User: The target is a gamma-glutamylcyclotransferase AIG2-like domain-containing protein from Eubacteriales.

Target sequence: MYYFAYGSNLNKEQMMSRCPDAIPVARVKLHGYQLTFNRVADIVEEEQAITWGAIYTVSSEDIKKLDRYEGYPRLYNKMPVTVEDNLGNIYQAFAYVLTIKGLNEPSDGYYHIIEQGYRDWGLPQKPLREALKRSRLRVPVGHSEGLWRL

Starting minibinder: MKRVIIEREFKLKRSLGFQELYHLAGRIEMVVEEILLDIFGEVLNHKVEIVFDIERNKVEVELEFEAREDKKEEIEKELDKRLEKLIKESQ

Here is the predicted structure of the unmutated complex.
Amino acid sequence: MYYFAYGSNLNKEQMMSRCPDAIPVARVKLHGYQLTFNRVADIVEEEQAITWGAIYTVSSEDIKKLDRYEGYPRLYNKMPVTVEDNLGNIYQAFAYVLTIKGLNEPSDGYYHIIEQGYRDWGLPQKPLREALKRSRLRVPVGHSEGLWRL
Amino acid sequence: MKRVIIEREFKLKRSLGFQELYHLAGRIEMVVEEILLDIFGEVLNHKVEIVFDIERNKVEVELEFEAREDKKEEIEKELDKRLEKLIKESQ
Repeated sequence: MYYFAYGSNLNKEQMMSRCPDAIPVARVKLHGYQLTFNRVADIVEEEQAITWGAIYTVSSEDIKKLDRYEGYPRLYNKMPVTVEDNLGNIYQAFAYVLTIKGLNEPSDGYYHIIEQGYRDWGLPQKPLREALKRSRLRVPVGHSEGLWRL
Repeated sequence: MKRVIIEREFKLKRSLGFQELYHLAGRIEMVVEEILLDIFGEVLNHKVEIVFDIERNKVEVELEFEAREDKKEEIEKELDKRLEKLIKESQ
């Protein structure tokens, strides 16, 4: 089964550790959706937008682990997507999408995970930086430094 | 100016997935900013540290800032009230 990753699971090291049966397939784009942050990565319909990402093949066991990681169905739900690679090949996949829409800045650590994932797949960095910038429109006036760890 | 350090701990009722932990940490940061704004009329420069103890289903929050009036007890009360509500709703 094809899984479309556009957020933290682009980080190949983390994805391979989380989903040992997963096989990376191709870097791809999803037309008509814009990458956003509502503390975590999301995609929202935007007719002229493109969301960059990647396709993995995943087993049913991998999907159980993804479901737990994503907090499905409470935080993320599943959506079918049609994505295209740079050779014009079309993939029918599923993606996780947030159940609660909005804009809110991610933590620096979480964003760094995605930024590395973009490098892992050679994705253009500008759309990622623009998504971050849009999520910061609600940053308070004062200076803050958020730090967290597991 | 006084340096204020506040430490609070909250229980999680269930094990959360990592995306849920990331999301909750961000919401906690927002609540801290709202409390500072409500109490001081501005979001003071501050540092917040959030530590999840997955095995014990706990989250620890440390808030550090400098202010002329520390207002520590008032902030602790608002942290408990708002974060207990937030964490309950996330579960």

All structures and binding effects here are computed predictions, not measurements.

The first step is I54F, in a binder loop. Does it help, hurt or make no difference?

Model: It is predicted to hurt badly. I54 rests against the target's L150, and the variant cannot be placed reliably on the target. The aromatic ring may be too bulky there. The starting design remains the running best.

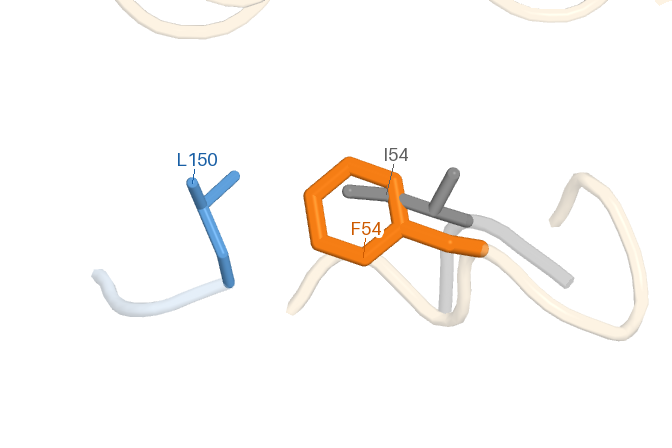
I54F overlaid on the earlier pose near L150, with the old side chain gray, the new one orange and target residues blue. Each close-up shows one of several predicted models, with close polar atoms joined by dashes; a bond that most other predictions lack is treated as absent in the text.

User: How does the loop mutation N45S rank against the running best?

Model: About level in predicted binding, so it is not kept. Serine, also small and polar, preserves the hydrogen bond to the backbone of target H143 and adds packing there. Elsewhere, binder G26 loses its backbone hydrogen bond to target R39.

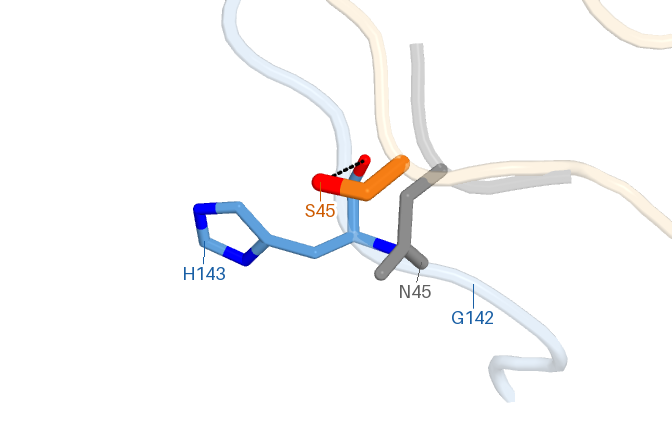
N45S beside target G142 and H143.

User: Does V51E, in the second strand, make the binder hold more tightly?

Model: No, about as tightly in the model, and V51 stays. Valine lies against target R149, whereas glutamate only grazes it, forming no salt bridge despite the opposite charges. The bond from binder G26 to target R39 is lost again.

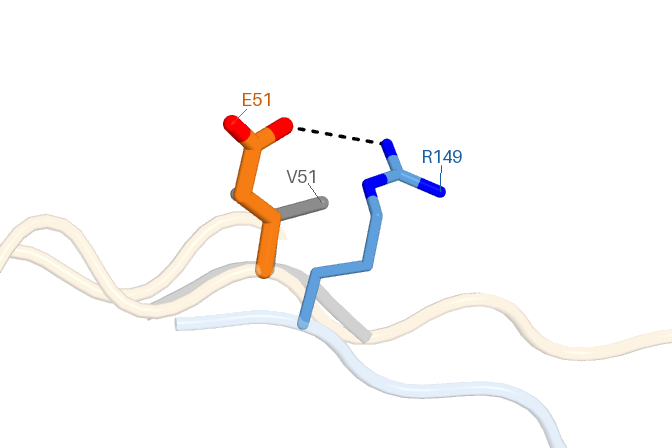
V51E beside target R149.

User: Where does E33A, in the first helix, stand relative to the running best?

Model: Behind it, by prediction. E33 touches target P140, which alanine may be too short to reach, but the variant's placement is too uncertain to confirm that.

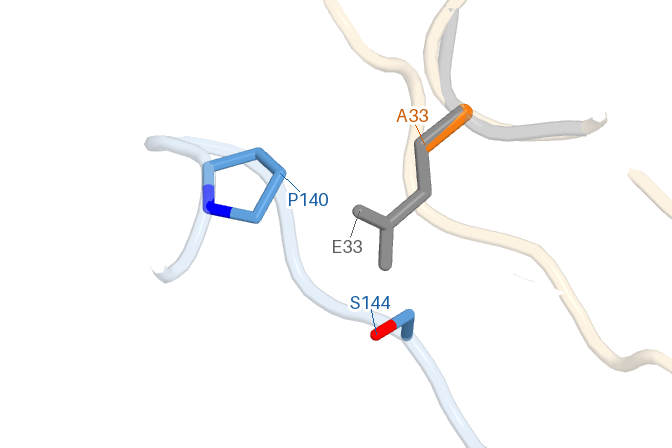
E33A overlaid on the earlier pose near target P140 and S144.

User: How do you rate H23Y, in the same helix?

Model: It helps predicted binding and becomes the running best. Histidine contacts target R39, V40 and L75. Tyrosine keeps V40 and L75 and trades R39 for I100, so its larger ring probably covers this hydrophobic patch better.

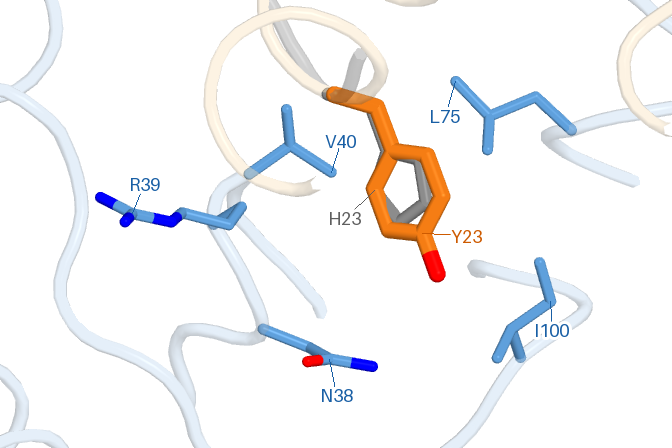
H23Y among target R39, V40, L75 and I100.

User: How does nearby L21V rank against that design?

Model: Level with it in the predictions, so L21 stays. Leucine now only brushes target L150. Valine makes fuller contact, with no evident benefit.

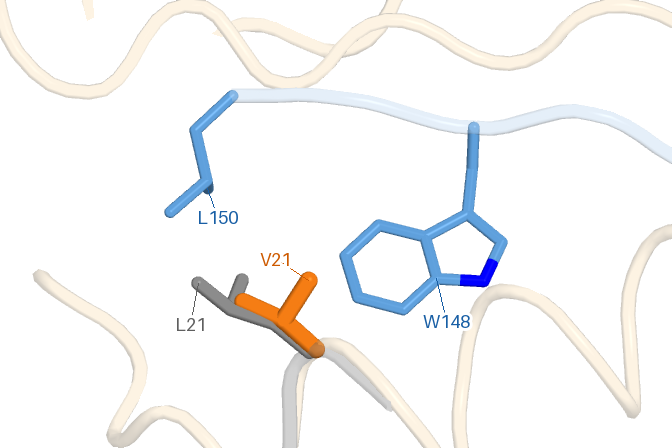
L21V near target W148 and L150.

User: Does Y22A, in the first helix, tighten binding?

Model: Yes, the variant is predicted to bind more tightly, and the mutation is carried forward. Tyrosine lies against target Y110 and W148, while alanine touches only W148. Binder F18, however, leaves target L150 and settles against both aromatics. Removing the tyrosine ring seems to make room for a neighbour to pack.

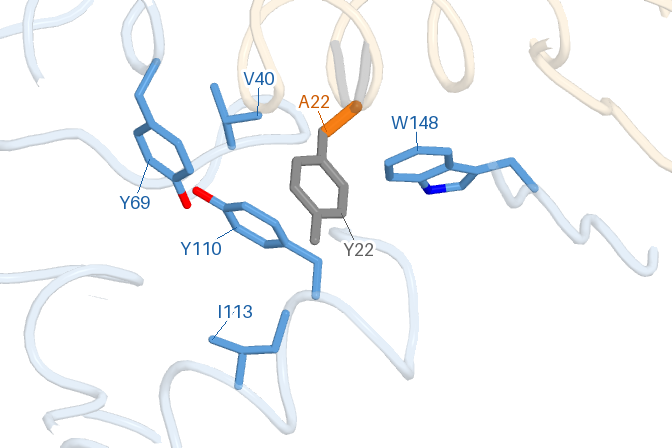
Y22A near target Y69, Y110, I113 and W148.

User: Where does N45D, back in the loop, stand?

Model: Level in computed binding, and it is not kept. Aspartate retains both the packing on target H143 and the hydrogen bond to its backbone. As with serine, a small polar side chain appears sufficient.

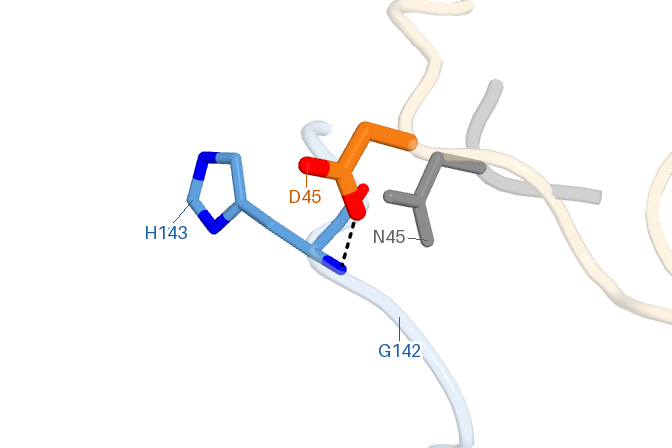
N45D beside target G142 and H143.

User: Is Q19H, early in the first helix, helpful, harmful or neutral?

Model: Very harmful, the model predicts. Glutamine nestles among target Y69, E70, Y76 and Y110, hydrogen bonding to E70 and Y110. Histidine keeps these and adds a hydrogen bond to target S8 and contact with V40, so the contacts do not explain the loss. A rigid ring may fit this site poorly.

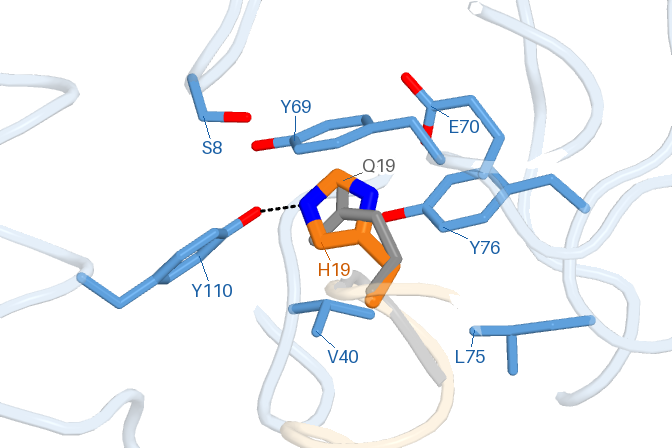
Q19H among target S8, V40, Y69, E70, Y76 and Y110.

User: How should the second-strand mutation E49K be ranked?

Model: Below the running best in predicted binding. The salt bridge to target R149 gives way to packing on L147, and lysine brings a like charge toward that arginine. Binder H46 also loses its backbone pairing with target E145. New contacts from binder Y23 and G26 to target R39 apparently do not compensate.

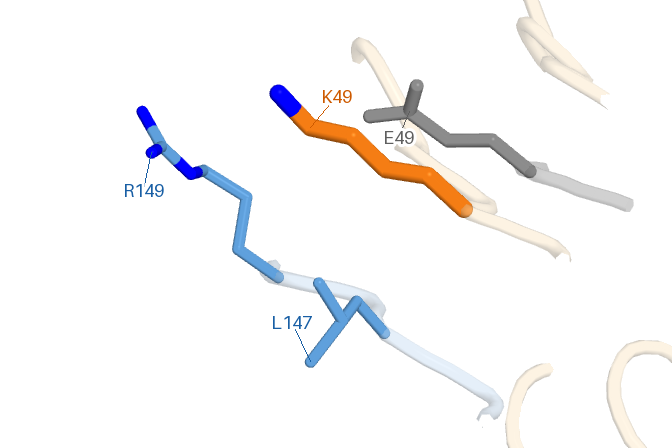
E49K near target L147 and R149.

User: Does H46E, on the same strand, give a tighter binder?

Model: No, a weaker one is predicted. Glutamate still touches target S144 and pairs with the backbone of E145, but the backbone bond to H143 disappears, as does binder N45's bond to that residue. This end of the strand pairing seems to fray, perhaps through repulsion from E145.

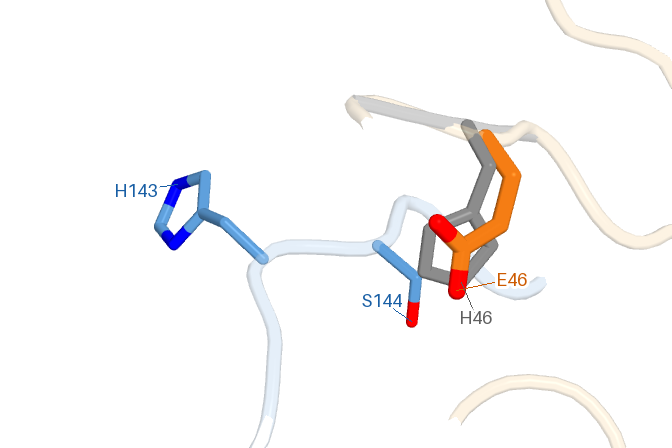
H46E beside target H143 and S144.

User: Where does Q19N leave the design?

Model: Far behind the running best, by prediction. Asparagine has the same amide on a chain one carbon shorter. It keeps the hydrogen bond to target E70 but loses both bonding and packing with Y110. Together with Q19H, this suggests the site needs glutamine's reach and shape.

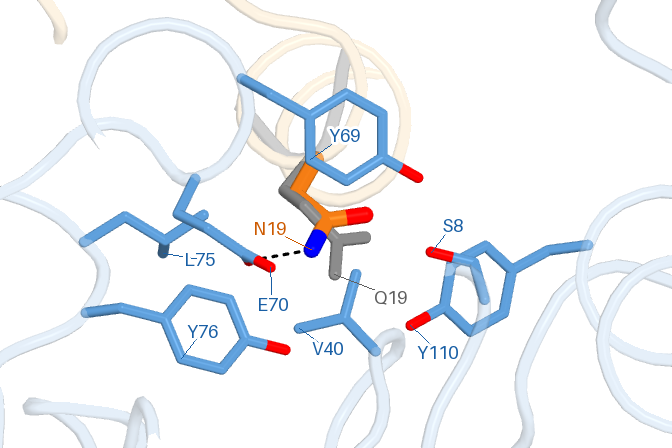
Q19N among target Y69, E70, Y76 and Y110.

User: How do you rate the next step, A25L in the first helix?

Model: It hurts modelled binding. Both residues touch target W148, but with leucine, binder E29 loses its salt bridge to target R39. Binder I50 also loses contact with W148 and its backbone bond to target R149. The added bulk probably nudges both helix and strand out of position.

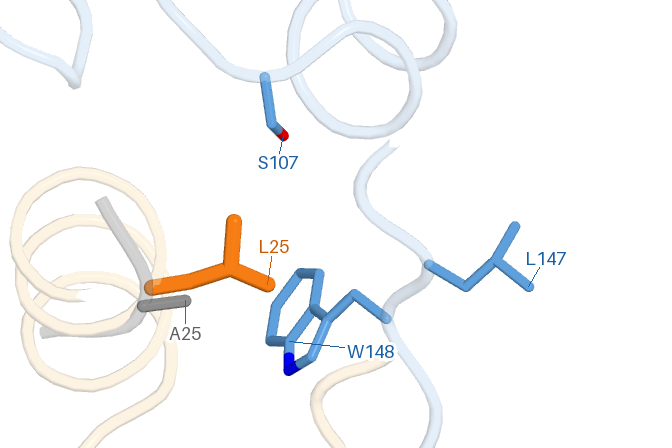
A25L near target S107, L147 and W148.

User: How does V48F, in the second strand, rank?

Model: Below the running best in the predictions. The backbone bonds to target E145 and L147 survive, and the ring adds contact with G146, but binder L21 comes away from target W148. The ring may disturb the surrounding packing.

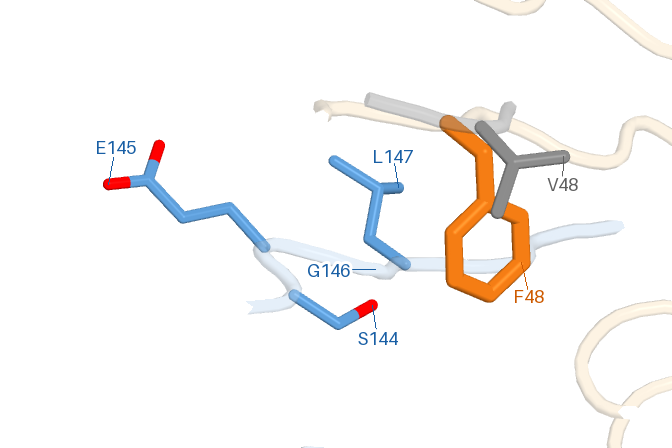
V48F alongside target S144, E145, G146 and L147.

User: Does the G26I variant, changed in the first helix, bind more tightly?

Model: No, it is expected to bind far less tightly. Glycine sits just within reach of target R39, and isoleucine yields no trustworthy bound arrangement. There may be no space for a branched side chain where the helix passes the target.

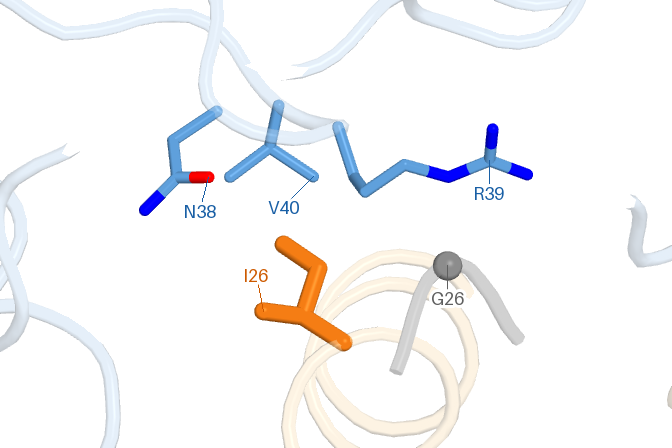
G26I overlaid on the earlier pose near target N38, R39 and V40.

User: Where does A22E stand against the running best?

Model: Ahead in predicted binding, so it takes over. Alanine touches only target W148. Glutamate forms a salt bridge with target R39, hydrogen bonds to W148 and to the side chain and backbone of S107, and lies against V40 and Y110. Its own backbone also bonds to R39. It is plausibly slim enough to leave binder F18 the room that tyrosine denies it, while reaching polar partners that alanine cannot.

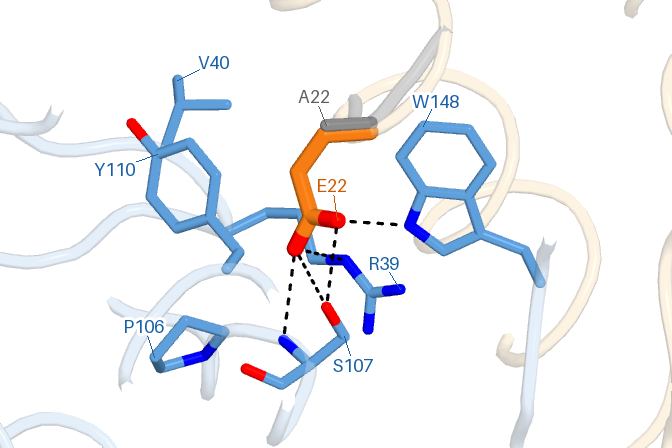
A22E among target R39, V40, S107, Y110 and W148.

User: Does Y23N, next along the helix, help, hurt or change nothing?

Model: It sharply hurts predicted binding, so Y23 stays. Asparagine keeps target L75 but loses V40 and I100, although binder Q19 picks up V40. With tyrosine above histidine too, the patch appears to reward a large ring.

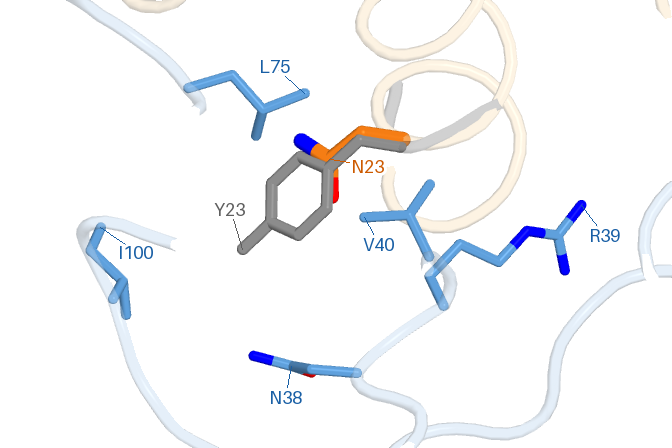
Y23N near target V40, L75 and I100.

User: Which design is best overall, and what does this target want from a binder?

Model: The best carries H23Y and Y22E, the latter reached through alanine. Its predicted binding is far better than the starting design's, and its interface is modelled with confidence.

Final sequence: MKRVIIEREFKLKRSLGFQELEYLAGRIEMVVEEILLDIFGEVLNHKVEIVFDIERNKVEVELEFEAREDKKEEIEKELDKRLEKLIKESQ

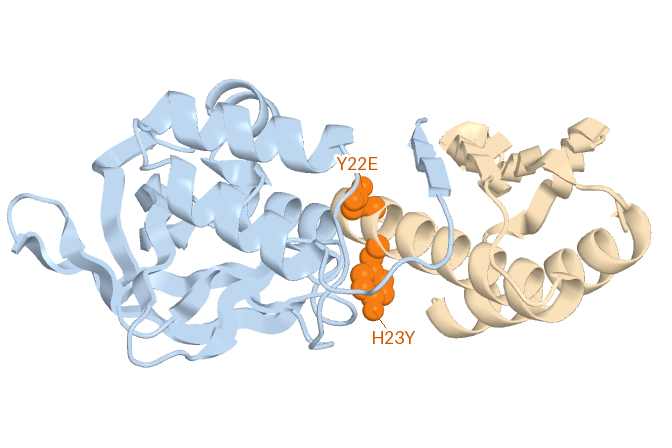
The final complex, with the target pale blue, the binder pale orange and side chains that differ from the start as orange spheres.

The predictions favor a binder that grips with both a helix and a strand. On the helix, they favor glutamine at 19 to bond with target E70 and Y110, glutamate at 22 for target R39, S107 and W148, and a large aromatic at 23 over target V40, L75 and I100. Binder F18 seems to need room against the target's aromatics, positions 25 and 26 are best left small, and glutamate beats alanine at 33.

On the strand, binder residues 46, 48, 50 and 52 pair backbone to backbone with the target from H143 to R149. The predictions prefer histidine at 46, compact valine at 48 and glutamate at 49 opposite target R149. Binder positions 21, 45 and 51 tolerate the mutations tried. The changes to avoid are added bulk at 25, 26, 48 or 54, a shorter or ring-shaped replacement at 19, a small polar residue at 23, glutamate at 46 and charge reversal at 49.